# Replacements in an antibody Fv against a DUF2116 family Zn-ribbon protein

The target was a DUF2116 family Zn-ribbon domain-containing protein from Prolixibacteraceae.

Target sequence: MEERKCLECGEQLRGRADQKFCSDACRNAYNNKKMSGSTNYIRKINRILKKNYTILKELNYNDKTTTYKNALMKQGFNFNHFTHIYKTRNGRIYYFCYDQGFSVLENDKYLLVRKEGLVGSI

Starting Fv, with each chain numbered sequentially: VH: EVQLVESGGGLVQPGGSLRLSCAASGFSLDLYDMHWVRQAPGKGLEWVAEFDGDIDSPYYADSVKGRFTISADTSKNTAYLQMNSLRAEDTAVYYCARDPDPKNSNSNPFVMEYWGQGTLVTVSS VL: DIQMTQSPSSLSASVGDRVTITCRASQSILDNLAWYQQKPGKAPKLLIYSASTLQSGVPSRFSGSRSGTDFTLTISSLQPEDFATYYCQQYKQTPYTFGQGTKVEIK

Co-folded model of the target and the binder:
Amino acid sequence: MEERKCLECGEQLRGRADQKFCSDACRNAYNNKKMSGSTNYIRKINRILKKNYTILKELNYNDKTTTYKNALMKQGFNFNHFTHIYKTRNGRIYYFCYDQGFSVLENDKYLLVRKEGLVGSI
Amino acid sequence: EVQLVESGGGLVQPGGSLRLSCAASGFSLDLYDMHWVRQAPGKGLEWVAEFDGDIDSPYYADSVKGRFTISADTSKNTAYLQMNSLRAEDTAVYYCARDPDPKNSNSNPFVMEYWGQGTLVTVSS
Amino acid sequence: DIQMTQSPSSLSASVGDRVTITCRASQSILDNLAWYQQKPGKAPKLLIYSASTLQSGVPSRFSGSRSGTDFTLTISSLQPEDFATYYCQQYKQTPYTFGQGTKVEIK
Repeated sequence: MEERKCLECGEQLRGRADQKFCSDACRNAYNNKKMSGSTNYIRKINRILKKNYTILKELNYNDKTTTYKNALMKQGFNFNHFTHIYKTRNGRIYYFCYDQGFSVLENDKYLLVRKEGLVGSI
Repeated sequence: EVQLVESGGGLVQPGGSLRLSCAASGFSLDLYDMHWVRQAPGKGLEWVAEFDGDIDSPYYADSVKGRFTISADTSKNTAYLQMNSLRAEDTAVYYCARDPDPKNSNSNPFVMEYWGQGTLVTVSS
Repeated sequence: DIQMTQSPSSLSASVGDRVTITCRASQSILDNLAWYQQKPGKAPKLLIYSASTLQSGVPSRFSGSRSGTDFTLTISSLQPEDFATYYCQQYKQTPYTFGQGTKVEIK
């Protein structure tokens, strides 16, 4: 006769034959892990975007600043993730993490900007 | 010929409001960044505000933030500076200015190549 | 805010003299510095940007240089038309602050 075990913690179950978890805590943890694949990826990307936002905001003193790529690299900026791209009618491209964005200039310079009206309101 | 003409200056009491205009000709306002710079009588230059046409965003000096609003009307080819809650220290000649022609280049310096003649704003009781 | 400290406040020189004006930034501004000339009753005129690049139409007697946060405008041989007030300006970040100016008087 096979031992019946909690699907989350592996402890032996003593209750009804149809019991799958030893507690509500184990049921909740198991269900959270079952949902975890795409949710973990989304949370990873959200953490990257939040870090990028924070780096841009900290480097962007007074909402408009020119810096070098190396300043972004030293802070651990991830150049592969943005919330959106804005292409101006003059053809310049801005990469935004929420309301904090940048445009690539010549000579490894980066123009950092804050676009008014994008980040939520109170 | 590139021209910038300021207007709307005058005498105003503290706490009052004025709107300055900068009429542009010889270029399309919607393709360039515009600045306001002021100079108190006998004093140096102070940058006040910029409207960045690339991303439609304004930027302000701390001394005017929350009181002044920069805007533009491309159909009239005119930039504006709305000045509210005026103080004695806002007394100055106000210039509008435009960035260099290669504004859309990746080496765009935020400098003022073309200037208007200025308009005097006097804030006194 | 980045403060720009300009010196001297004024100077007198003769035609043909070499004139040097300095500007110090309170922090690194890279090469994001411009020089302007202003004559009485007139709007400023752009002379130099990117610390050392001459604006089109500016005489070659004007030059700019950088050493760290110290910037220099040099007029190699002063001419009568160079009687003016000169301003430096940083544009690394807003607010784009100016130096207090240097008045150049011709003896």

All structures and all effects of sequence changes described here were inferred from computed predictions, not measured.

## Heavy-chain D52T

With heavy-chain D52T included, the binder was predicted to underperform the starting design, which served as the reference. D52, in CDR-H2, had formed a salt bridge with target K64, as had nearby heavy-chain E50. Threonine has no charge to offer that lysine, so the missing salt bridge is the likely cause. The mutant could not be placed reliably on the target, leaving its contacts unknown, and the replacement was dropped.

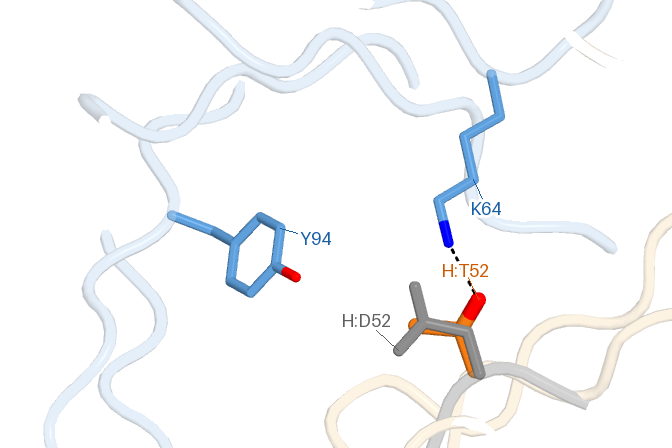
Heavy-chain D52T beside target K64 and Y94, with the old side chain in gray, the new one in orange and the target residues in blue. These views use one predicted model apiece and draw its polar contacts as dashes; only those that persist from model to model count as bonds in the text.

## Heavy-chain D30E + D52K + N104M

The call for heavy-chain D30E + D52K + N104M was that predicted binding went down. In the reference, D30 in CDR-H1 hydrogen-bonded through its backbone to target R89, D52 paired with target K64, and N104 in CDR-H3 only grazed target R92.

The mutant had no dependable binding geometry. A lysine at heavy-chain 52 would put a positive charge beside target K64, and both mutants lacking this aspartate fared worse, which suggests that the acid mattered. The other two replacements may also have contributed. None was kept.

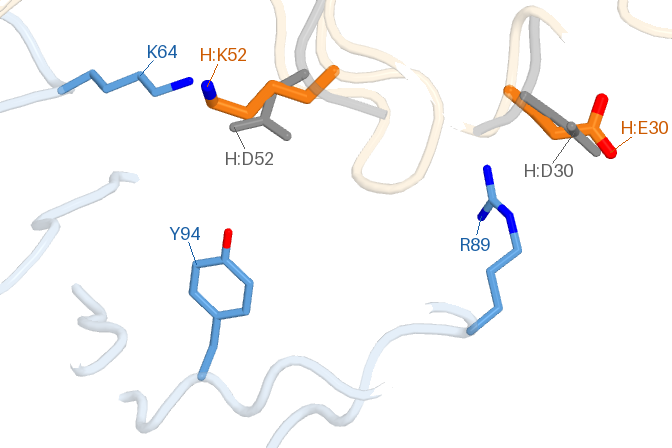
Heavy-chain D52K and D30E, with the mutant laid onto the reference pose, near target K64, R89 and Y94.

## Light-chain Y96E

The effect of light-chain Y96E on predicted binding was strongly negative. Y96, in CDR-L3, had made only marginal contact with target K64, and the mutant's position on the target was uncertain, so the contacts do not explain a loss this large. This part of CDR-L3 commonly lies against the heavy chain, and exchanging an aromatic ring for a charge may have disturbed the support beneath the binding loops. The reference was unchanged.

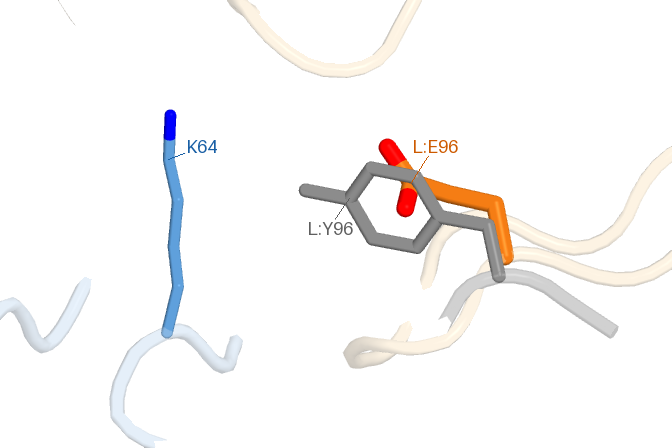
Light-chain Y96E with target K64.

## Heavy-chain I55F + K103N + N106Y

With heavy-chain I55F + K103N + N106Y, the binder was predicted to hold the target far less firmly. I55, in CDR-H2, had nestled against target Y86, Y94 and V113, with a backbone hydrogen bond to target K115. In CDR-H3, N106 had rested on target L105 and shared a main-chain hydrogen bond with target E106, while K103 had no lasting contact.

No trustworthy pose emerged. Either new aromatic ring could have been too bulky for a site fitted by a smaller residue, but the three effects could not be separated. The set was discarded.

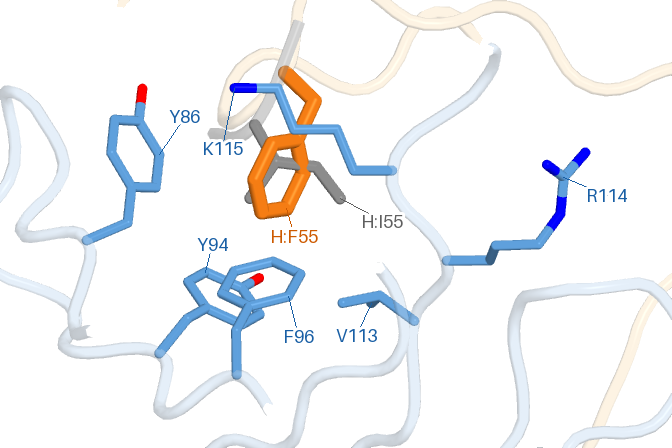
Heavy-chain I55F among target Y86, Y94, F96, V113, R114 and K115.

## Heavy-chain N104D + S107K + light-chain Y96F

As long as it carried heavy-chain N104D + S107K + light-chain Y96F, the binder was expected to trail the reference. All three original residues had only brushed the target: heavy-chain N104 at target R92, heavy-chain S107 at target E106, and light-chain Y96 at target K64.

The two new charges looked complementary to their target neighbors, yet the mutant did not settle into a reliable pose. Nearness to an opposite charge does not ensure a salt bridge, and the loss of the tyrosine hydroxyl may also have played a part. The cause remained unclear, and the reference stood.

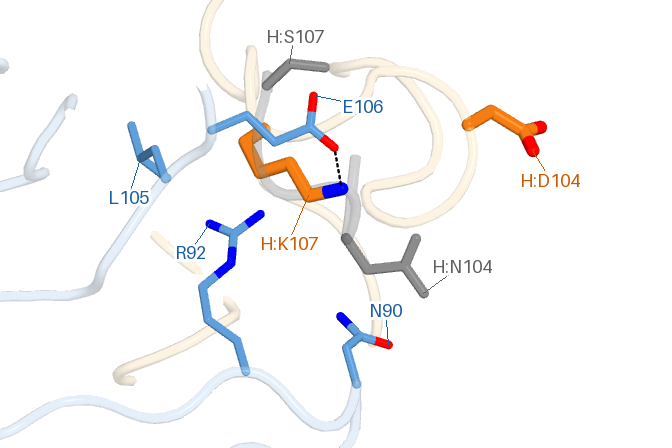
Heavy-chain S107K and N104D near target N90, R92, L105 and E106.

## Heavy-chain G53Y

For heavy-chain G53Y, predicted binding came out about flat. Both glycine and tyrosine at this CDR-H2 position only skimmed target R89, so the added ring found little to do. A few contacts appeared elsewhere, including heavy-chain L31 against target N90 and a hydrogen bond from light-chain N32 to target K109, without an evident net benefit. The position seemed to tolerate bulk, but the replacement was not carried forward.

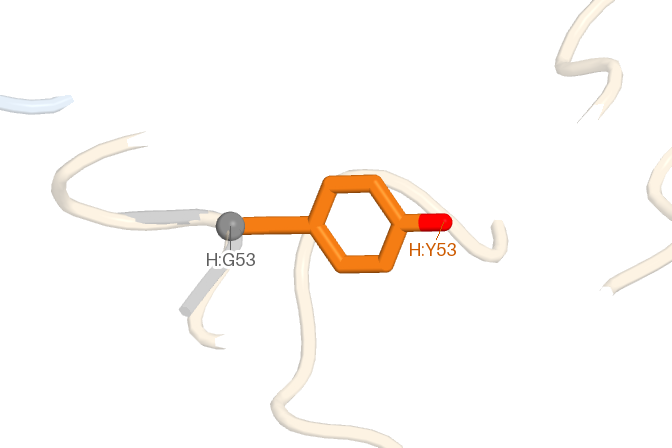
Heavy-chain G53Y, with no target residue close enough to be drawn.

## Heavy-chain D56Q

Heavy-chain D56Q had a positive effect on computed binding. The aspartate, in CDR-H2, had lain at the fringe of target Y86, R89 and K115, and the glutamine kept only a faint contact with target K115.

The clearer changes were elsewhere. Heavy-chain D30 traded its backbone hydrogen bond to target R89 for a salt bridge. Heavy-chain D54 gained a hydrogen bond to target T88 while losing its packing against target Y94, and light-chain Q93 gained a hydrogen bond to target Y61. Removing one charge from an acid-rich loop may have let the neighboring acids find better partners. This mutant became the reference.

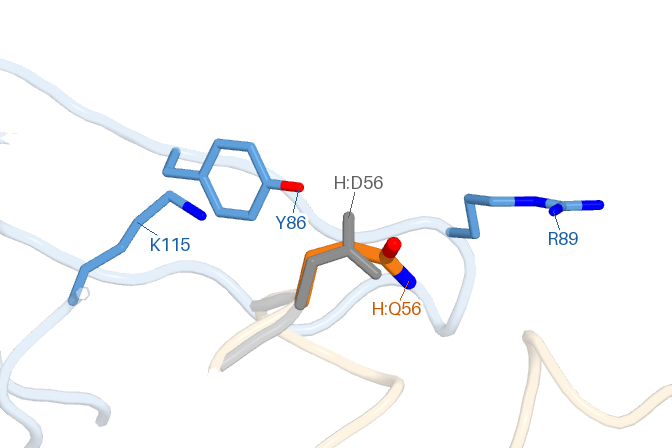
Heavy-chain D56Q near target Y86, R89 and K115.

## Heavy-chain P58T + S105P + light-chain T94V

With heavy-chain P58T + S105P + light-chain T94V, the modelled binder held the target more firmly. In CDR-H3, P105 preserved the serine's backbone hydrogen bond to target R92 and added packing against target G91, perhaps also stiffening the loop. In CDR-L3, V94 lost the threonine's side-chain hydrogen bond to the backbone of target N62. It kept its own backbone bonds to target N62 and K64, however, and fitted against both, as suits a side chain shaped much like threonine. In CDR-H2, T58 gave up the proline's contact with target E116.

Elsewhere, hydrogen bonds formed from heavy-chain N104 to target E106 and from light-chain D1 to target Y61. Those from heavy-chain Y59 to target R114 and from light-chain Q93 to target Y61 disappeared. No single replacement could be credited, and all three joined D56Q in the new reference.

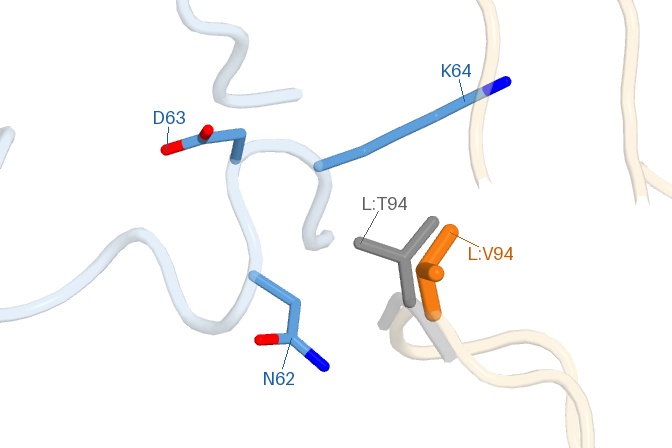
Light-chain T94V alongside target N62, D63 and K64.

## Heavy-chain S57R + S107G + light-chain L30Y

With heavy-chain S57R + S107G + light-chain L30Y included, the binder was predicted to fall short of the reference. Heavy-chain S57 had hardly engaged the target, whereas R57 formed salt bridges with target D63 and E116. It also hydrogen-bonded to the backbone of target R114, close to that residue's like charge.

Heavy-chain G107 lost the serine's backbone hydrogen bond to target R92. Light-chain Y30, in CDR-L1, stayed against target T67 and Y68 and hydrogen-bonded to the former, but lacked the leucine's contact with target T66. Heavy-chain D54 also shifted, losing its bonds to target T88 and N90. These costs apparently outweighed the new interactions, and the set was dropped.

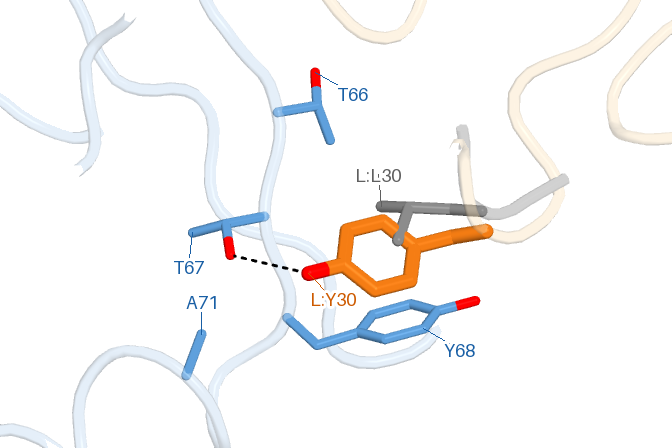
Light-chain L30Y near target T66, T67, Y68 and A71.

## Heavy-chain L31D + I55L + N106G

The call for heavy-chain L31D + I55L + N106G was a steep fall in predicted binding. In CDR-H1, D31 gained a salt bridge with target R89 but lost the leucine's backbone hydrogen bond to target N90. Heavy-chain L55 retained the contacts with target Y94 and K115 and also reached target Y86 and V113. Heavy-chain G106 kept the main-chain bond with target E106 but had no side chain to lay against target L105. This mix of gains and losses does not account for the size of the drop. The reference stayed as it was.

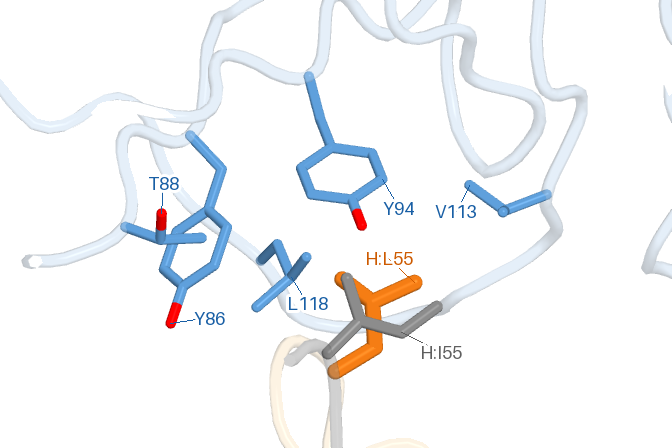
Heavy-chain I55L among target Y86, T88, Y94, V113 and L118.

## Heavy-chain N108D

The computed effect of heavy-chain N108D on binding was strongly negative. N108, in CDR-H3, had leaned on target L105, and the mutant could not be positioned with any certainty. Aspartate is nearly the same size as asparagine, so crowding is an unlikely explanation. A charge may have been costly next to the nonpolar leucine, or the loop may have needed the amide as a hydrogen-bond donor. Asparagine was retained.

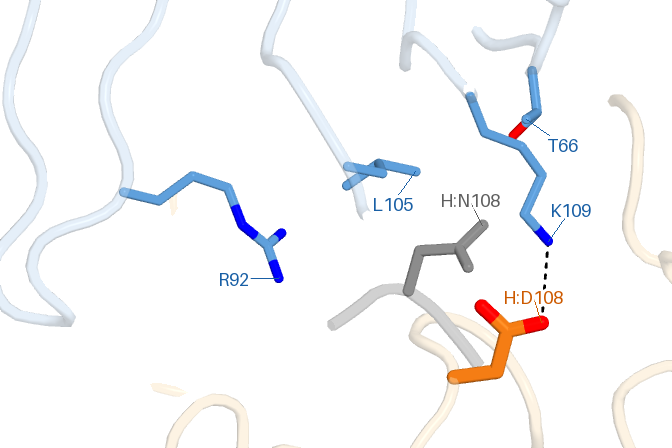
Heavy-chain N108D with target T66, R92, L105 and K109.

## Heavy-chain N106G

With heavy-chain N106G alone, the binder was predicted to hold the target less firmly. The main-chain bond with target E106 again survived while the contact with target L105 vanished, and heavy-chain N104 lost its hydrogen bond to target E106. Glycine probably both removed useful surface and loosened CDR-H3. The decline was milder than with heavy-chain L31D + I55L + N106G, suggesting that N106G explained only part of that result. It was not kept.

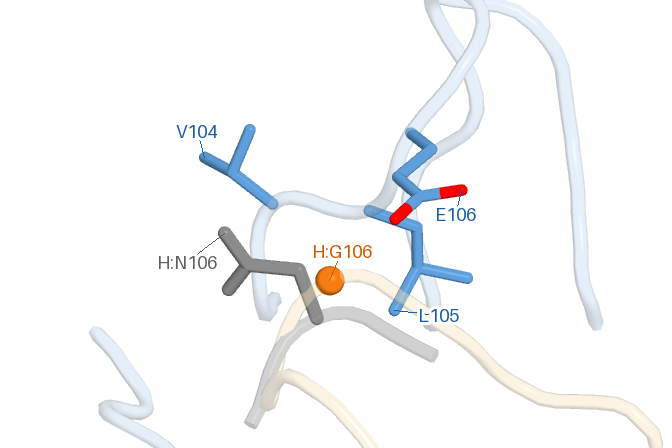
Heavy-chain N106G beside target V104, L105 and E106.

## Light-chain L30S

As long as light-chain L30S was present, the binder was expected to underperform the reference. The leucine had spanned target T66, T67 and Y68, whereas the serine reached only target Y68, albeit with a hydrogen bond. Nearby, light-chain D1 lost its bonds to target Y61, and light-chain Q93 exchanged packing on that tyrosine for a hydrogen bond. Both serine and tyrosine at light-chain 30 added a polar contact while losing target T66, which suggests that leucine's fit along this strand was worth more. Leucine stayed.

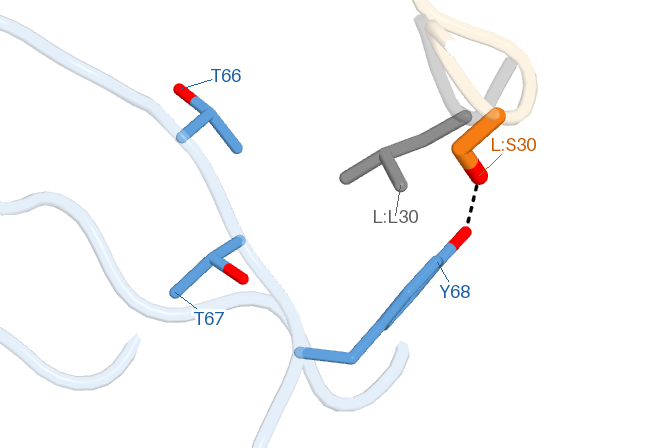
Light-chain L30S facing target T66, T67 and Y68.

## Heavy-chain Y59F + N104S + F110L

For heavy-chain Y59F + N104S + F110L, predicted binding was sharply down. In CDR-H2, F59 lay against target D63 and K64 as the tyrosine had. In CDR-H3, the shorter S104 lost the hydrogen bond to target E106, and L110 kept the phenylalanine's contact with target L111 but no longer met target K64. Heavy-chain D54 also lost its bonds to target T88 and N90 while picking up target Y86 and Y94. The two CDR-H3 replacements are plausible causes, though neither was tested alone. All three were rejected.

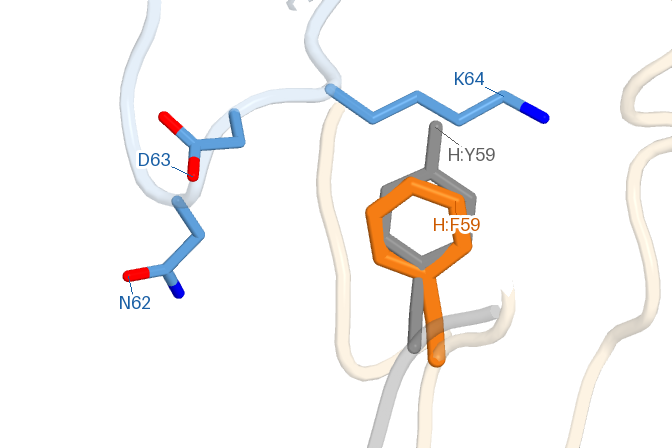
Heavy-chain Y59F next to target N62, D63 and K64.

## Light-chain I29V

The effect of light-chain I29V on predicted binding was positive. Neither residue at this CDR-L1 position made steady contact with the target, so direct contacts do not explain the gain. The position usually points inward and supports the loop, and a smaller side chain may have adjusted how light-chain L30, D31 and N32 were presented. The replacement was kept.

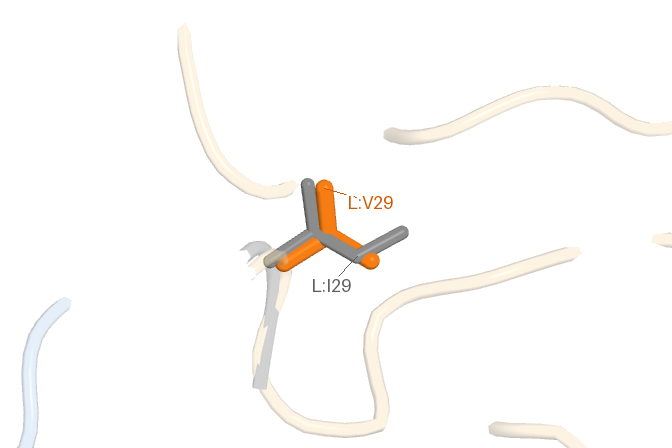
Light-chain I29V, with no target residue near enough to appear.

## The resulting design

The best design combined heavy-chain D56Q + P58T + S105P with light-chain I29V + T94V. It was predicted to bind far better than the starting Fv, and its interface was modelled with confidence.

Final sequence: VH: EVQLVESGGGLVQPGGSLRLSCAASGFSLDLYDMHWVRQAPGKGLEWVAEFDGDIQSTYYADSVKGRFTISADTSKNTAYLQMNSLRAEDTAVYYCARDPDPKNPNSNPFVMEYWGQGTLVTVSS VL: DIQMTQSPSSLSASVGDRVTITCRASQSVLDNLAWYQQKPGKAPKLLIYSASTLQSGVPSRFSGSRSGTDFTLTISSLQPEDFATYYCQQYKQVPYTFGQGTKVEIK

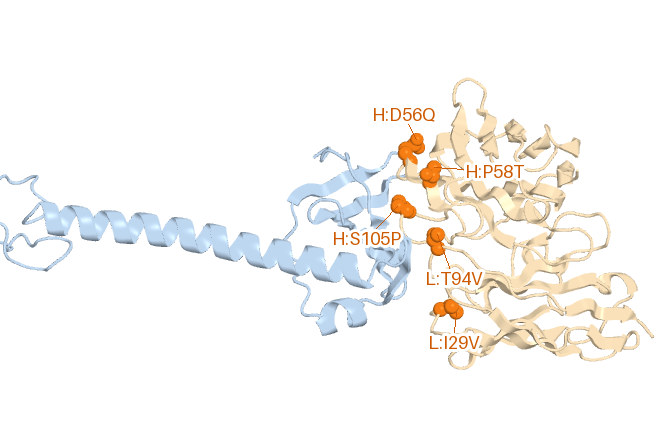
The whole final complex, with the target in pale blue, the binder in pale orange and the side chains that differ from the start as orange spheres.

## What this target wants from a binder

The predictions favored surrounding target K64 with acids at heavy-chain 50 and 52 and aromatic rings at heavy-chain 59 and 110. Light-chain K92 and V94 paired backbone to backbone with target T66 and K64, and leucine at light-chain 30 covered target T66 through Y68. Aspartates at heavy-chain 30 and light-chain 31 met target R89 and K109.

In CDR-H2, the favored design had D54 hydrogen-bonding to target T88, N90 and Y94, an aliphatic I55 against target Y94 and V113, and a neutral glutamine at 56. In CDR-H3, it had proline at 105 against target G91 and R92, with asparagines at 104, 106 and 108 near target L105 and E106.

The predictions argued against removing the acid at heavy-chain 52, adding one at heavy-chain 108 or light-chain 96, and shrinking heavy-chain 106 or light-chain 30. Aromatic rings at heavy-chain 55 and 106 and a smaller residue at heavy-chain 110 were also suspect, though tested only in combinations. A new salt bridge did not guarantee better predicted binding. The gains came with modest changes in side-chain size that left the central contacts in place.